A binder for the HPr domain-containing protein of Candidatus Faecivivens faced a mixed chemical problem. The site combined a greasy helix and exposed backbone groups with polar side chains on the neighbouring loop and strands, so covering it risked burying polar groups without partners.

Target sequence: MKKVQILLQDMKRAQQLADFLTPIPGDFFLVSGSSVANAKSLIGILALKMGEPVELRIVGCSKEDEEKVLDKLRDGFLL

Starting binder: NNEPVEVSEEYVDKAIDKVIKKKGVKESAKTKKIKRRIIKIIIKESKKNPLTKFQVERIEVVILKLLDYFLSLMQ

Structure prediction before any mutation:
């Protein structure tokens, strides 16, 4: 399981993440305190407390796809 | 606590009206179009990924973020 801290500042970023992850096989979770959301779900993301870092957890993803996700996160999602 | 919850268009419509009232947004033809668009988004997403009770309880927060986004596109 890969864990990475990201920042989702607005609706545009939340939508970009959900859209990017949707076609990728695997389980992706956002964790904010005691709250957990499916990272492929726009509503799930927007229901989290935003404006502070959240933890993305990547489960059951190929190493190739995990690298694609990490590369995408470097484009404005990392702290 | 993570049970899927079915949301109706009527429930979402009422929730949007509550957020619009709290934010003080003036009713207009553009506001009605934004409201319909937000309803469509929420219903489509709820069919794609069923909402949990927690997410439904925070639906006004979700609506506010969507409303703020679409209002920002109006210049």
């Amino acid at each position: 399981m890969k864990k990475v801290q990201i920042l989702l500042q607005d609706m545009k970023r939340a939508q970009q993440l959900a859209d990017f992850l949707t076609p990728i096989p695997g389980d992706f979770f956002l964790v904010s305190g005691s709250s957990v959301a499916n990272a492929k779900s726009l509503i799930g993301i927007l229901a989290l407390k935003m404006g502070e870092p959240v933890e993305l957890r990547i489960v059951g993803c190929s190493k190739e796809d995990e690298e694609k996700v990490l590369d995408k996160l470097r484009d404005g999602f990392l702290l | 606590n993570n049970e899927p919850v079915e949301v109706s268009e009527e429930y979402v419509d009422k929730a949007i009206d509550k957020v619009i009232k709290k934010k003080g947004v003036k009713e207009s033809a553009k506001t009605k179009k934004i409201k319909r668009r937000i309803i469509k988004i929420i219903i489509k997403e709820s069919k794609k990924n069923p909402l949990t009770k927690f997410q439904v309880e925070r639906i006004e927060v979700v609506i506010l973020k969507l409303l703020d986004y679409f209002l920002s596109l109006m210049q």

All structures and effects on binding here were a model's predictions, not measurements. Each variant was made from, and compared with, the best design so far.

## Variant 1: K65Y

Binder K65, on helix 3, hydrogen-bonded to the backbone of target L46 and L48 and lay against L46 and M50. After K65Y, predicted affinity was lower. Tyrosine kept the packing but neither bond, which probably mattered in this setting, and binder I42 lost target I43.

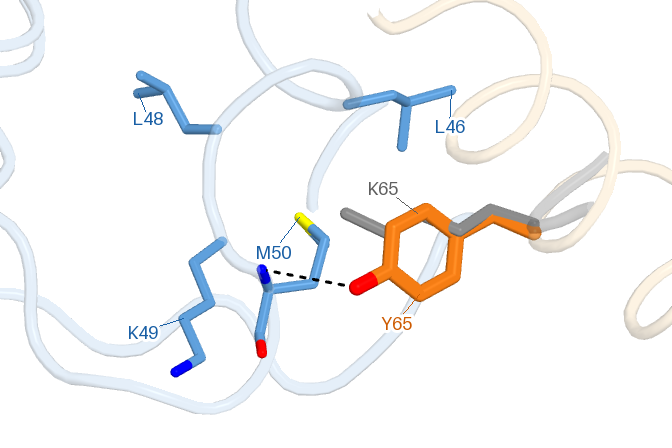
K65Y near target L46, L48 and M50, with the old side chain gray, the new one orange and the target's residues blue. These views use one predicted model apiece and draw its polar contacts as dashes; some don't hold up in repeat predictions, and the text doesn't count them.

## Variant 2: V62M

Binder V62, on helix 3, nestled against target I43, L46 and A47. V62M left the binder far less potent in the prediction. No reliable pose emerged, perhaps because methionine was too long for the space.

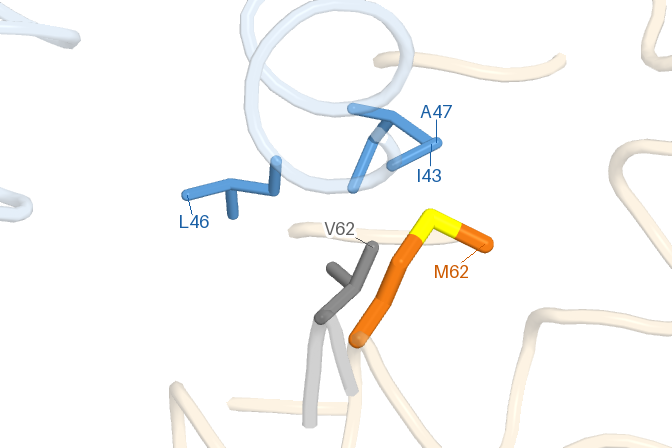
V62M near target I43, L46 and A47.

## Variant 3: K48I and K65R

Binder K48, on helix 2, hydrogen-bonded to target T22, while K65 bonded to the target backbone. The computed verdict on K48I with K65R was that binding worsened. Isoleucine found no lasting contact, arginine kept both backbone bonds but stopped packing against L46, and binder I42 lost target I43. Either replacement could have been responsible.

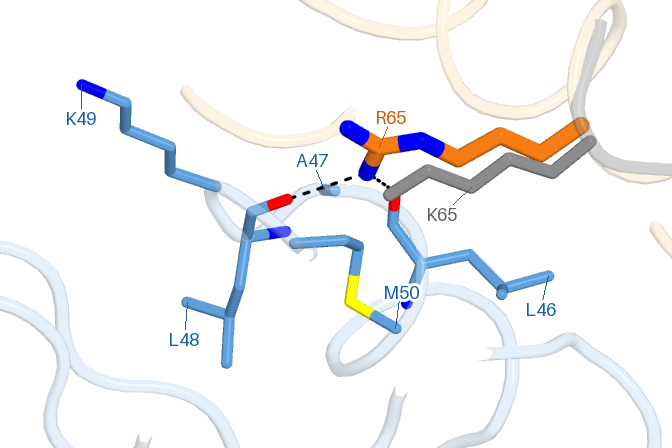
K65R near target L46, L48 and M50.

## Variant 4: R58E

Binder R58, on helix 3, touched target A47 and hydrogen-bonded to its backbone. After R58E, expected affinity was about the same, so arginine stayed. Glutamate only grazed A47, suggesting that the bond had contributed little.

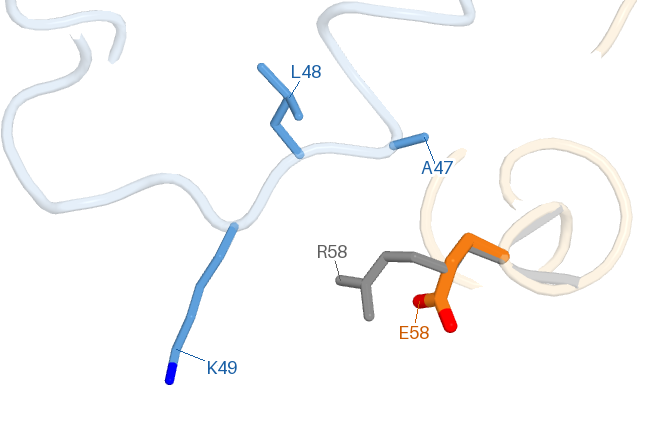
R58E near target A47 and L48.

## Variant 5: E45D

Binder E45, on helix 2, rested against target L42 and I43. E45D made the binder more potent in the model and was carried forward. Aspartate hydrogen-bonded to target S41 and the backbone of L42 and I43. A helix's first turn exposes backbone NH groups, and the shorter side chain probably placed its carboxylate well to cap them.

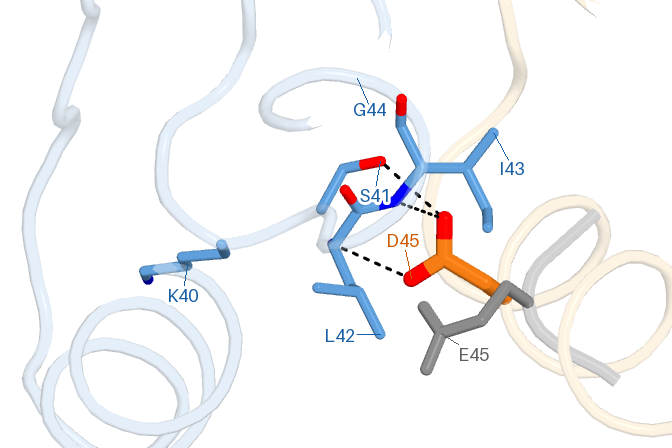
E45D near target S41, L42 and I43.

## Variant 6: K65Y

With D45 in place, binder K65 still bonded to the backbone of target L46 and L48. Predicted binding worsened with K65Y. The ring touched only M50, apparently too little to repay the lost bonds.

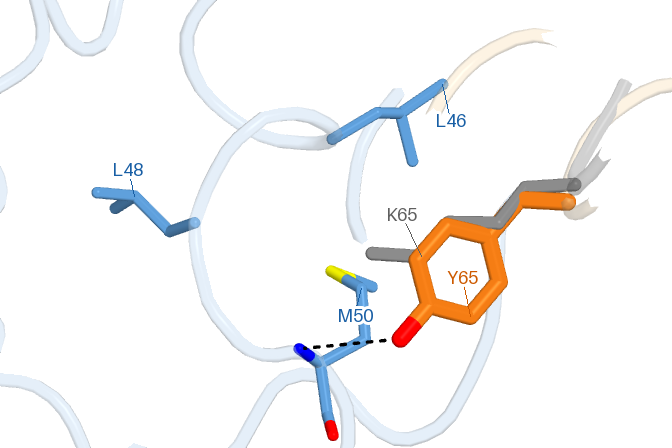
K65Y near target L46, L48 and M50.

## Variant 7: F54W

Binder F54, on helix 3, had initially touched target S35 but by now had no stable contact. After F54W, computed affinity was higher, and the replacement was kept. The larger indole reached target S35, A37, A47 and L48, probably burying more surface by spanning strand and helix.

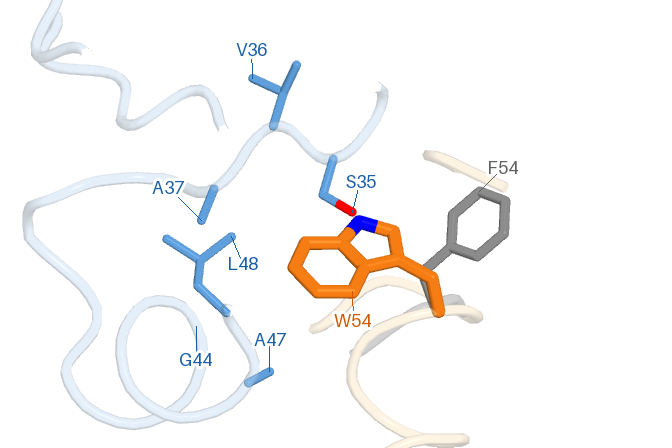
F54W near target S35, A37, A47 and L48.

## Variant 8: W54Y

Binder W54 now covered target S35, A37, A47 and L48. W54Y was predicted to make the binder less potent. Tyrosine merely brushed S35, and binder Q55 lost target G44. A single ring seemed too small to span the patch.

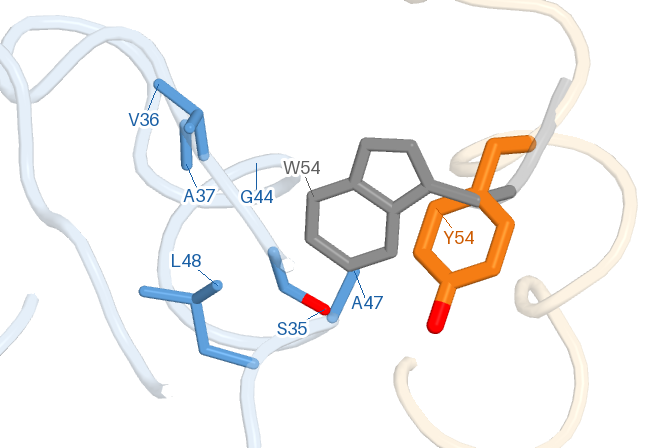
W54Y near target S35, A37, A47 and L48.

## Variant 9: W54F and Q55N

Beside the bridging W54, binder Q55 lay against target G44 and A47. With W54F and Q55N, modelled binding worsened greatly. Phenylalanine reached only S35, and asparagine hardly met G44 or A47. Undoing the earlier tryptophan gain probably explained part of the drop, but Q55N was never tested alone.

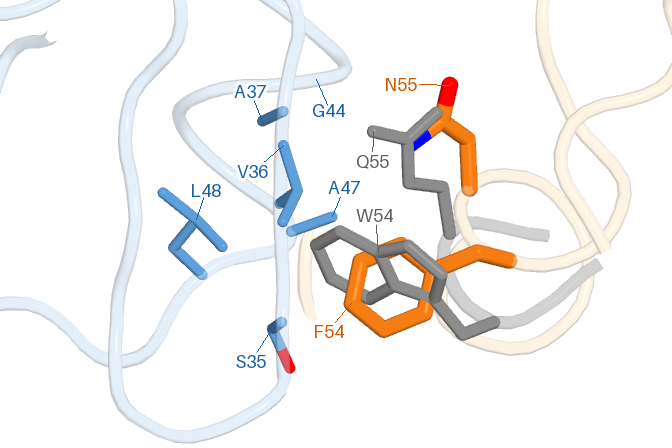
W54F and Q55N near target S35, G44 and A47.

## Variant 10: V62F

Binder V62 still sat against target I43, L46 and A47. After V62F, predicted affinity was much lower. The ring touched the same residues, but the pose shifted: binder I42 lost target I43, and W54 lost S35 and A37's neighbour across the patch, A47. The extra bulk probably pried the partners apart.

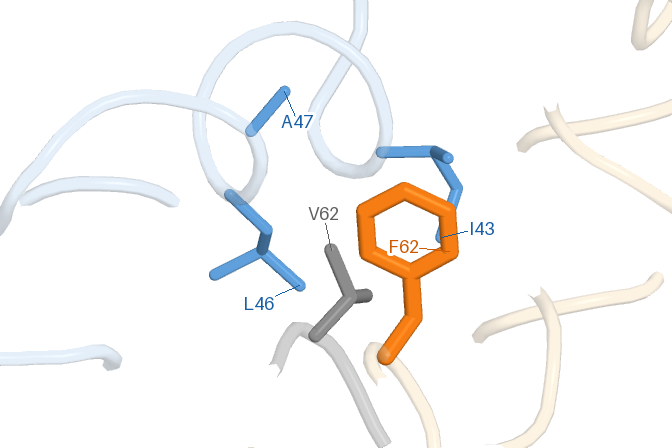
V62F near target I43, L46 and A47.

## Variant 11: L51S and R58L

Binder L51, in the loop between helices 2 and 3, touched target I43, and R58 bonded to the A47 backbone. L51S with R58L was expected to leave the binder far less potent. Serine made no lasting contact, leucine scarcely reached A47, and binder W54 lost target L48, although binder K48 regained target T22. Since R58E had been tolerated, uncovering I43 was the likelier cause, though unproven.

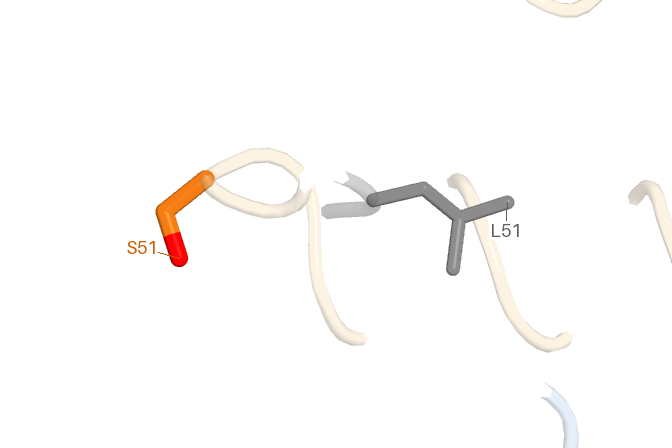
L51S, with the old binder laid onto the new pose and no target residue close enough to be drawn.

## Variant 12: I41F

Binder I41, on helix 2, only skimmed target L42 and I43. Computed binding worsened with I41F. Phenylalanine packed against both, but binder D45 lost its bonds to their backbone. The added packing had apparently displaced a more valuable helix cap.

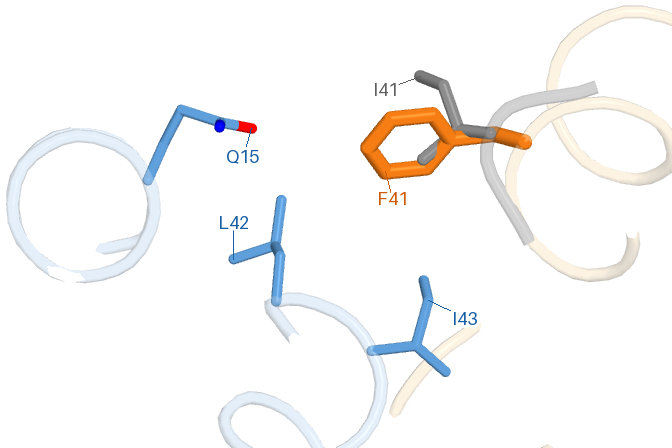
I41F near target Q15, L42 and I43.

## Variant 13: N49F and L66M

Binder N49, in the loop, hydrogen-bonded to target N38 and the K40 backbone and touched S41. Binder L66, on helix 3, met target M11 and L46. After N49F and L66M, predicted affinity was higher, and both were carried forward.

Phenylalanine lay across N38, K40 and S41, and methionine added I43 to leucine's contacts. Binder F70 gained target M11, while Q55 lost G44. Broader packing plausibly outweighed the lost bonds, but neither replacement could be credited separately.

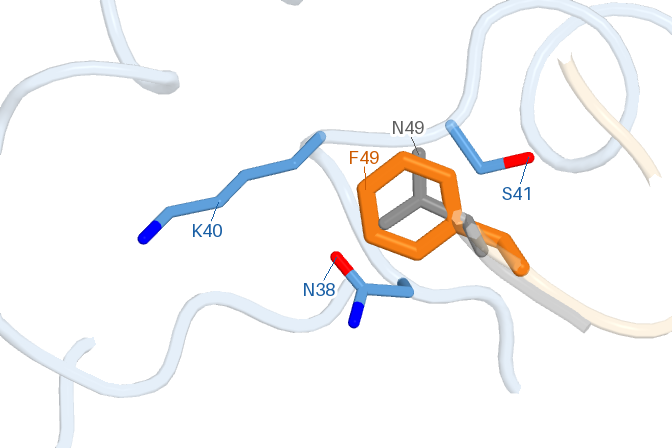
N49F near target N38, K40 and S41.

## Variant 14: K65Y

Now beside M66, binder K65 retained its bonds to the backbone of target L46 and L48. K65Y left the binder about equally potent in the model, and lysine stayed. This time tyrosine both touched M50 and hydrogen-bonded to its backbone, which may have offered some compensation.

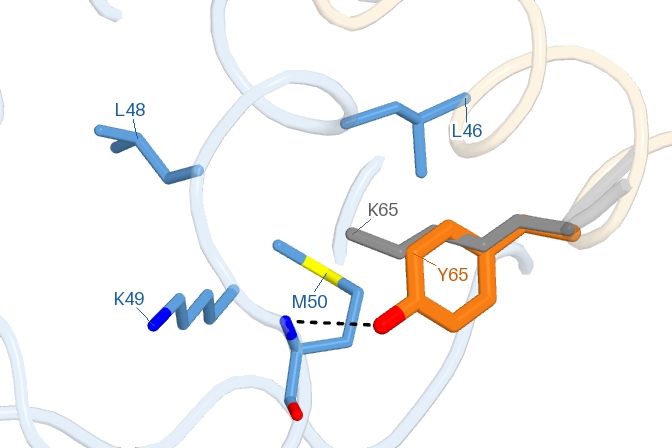
K65Y near target L46, L48 and M50.

## Variant 15: R58K and K65Y

Binder R58 bonded to the backbone of target A47, and K65 to that of L46 and L48. Predicted binding held about steady with R58K and K65Y, and neither was kept. K58 only packed against A47, Y65 only against M50, and binder W54 lost target A37. The contacts did not explain this tolerance. With no bond to M50 here, the lysine's value seemed to depend on the surrounding design.

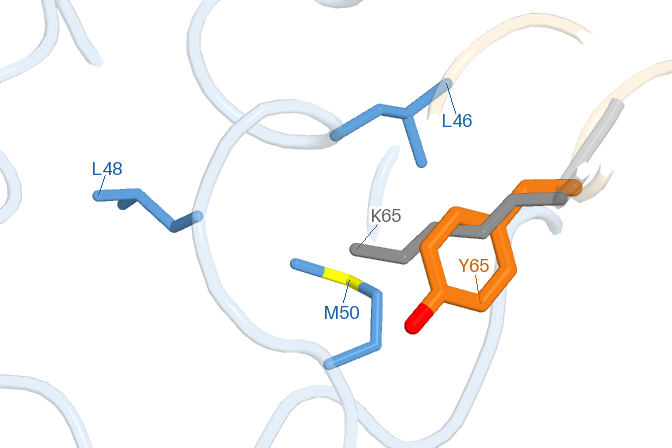
K65Y near target L46, L48 and M50.

## Variant 16: V62W

Binder V62 remained against target I43, L46 and A47. After V62W, computed affinity was much lower. Tryptophan touched all three, but binder I42 lost target I43. As with methionine and phenylalanine, crowding was the likely reason.

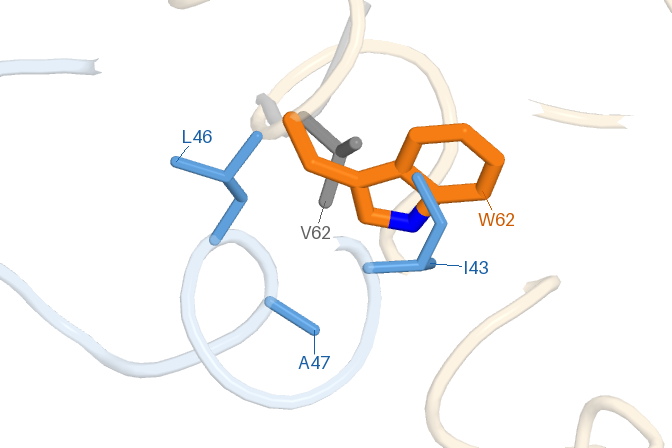
V62W near target I43, L46 and A47.

## What the target favored

The best design overall was variant 13, carrying E45D, N49F, F54W and L66M. It had a confidently modelled interface and was predicted to bind far better than the starting binder.

Final binder: NNEPVEVSEEYVDKAIDKVIKKKGVKESAKTKKIKRRIIKIIIKDSKKFPLTKWQVERIEVVILKMLDYFLSLMQ

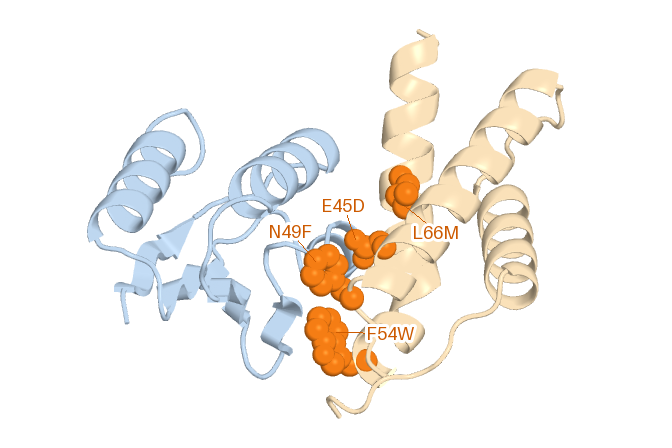
The whole final complex, with the target pale blue, the binder pale orange and the side chains that differ from the start as orange spheres.

The predictions favored a hydrophobic cover for target I43, L46 and A47, with a small valine at binder position 62 surrounded by I42, L51 and M66, while Y69 and F70 covered target M11. They also favored a short carboxylate at binder position 45 to cap the target helix and tryptophan at 54 to span strand and helix. F49 and M66 were supported only as a pair. Lysine at 65 was the safest choice, though tyrosine matched it in the last design, and position 58 appeared tolerant.

The changes to avoid, by these predictions, were larger side chains at binder position 62, smaller rings at 54, bulk at 41 that disturbed the cap, and probably a small polar residue at 51.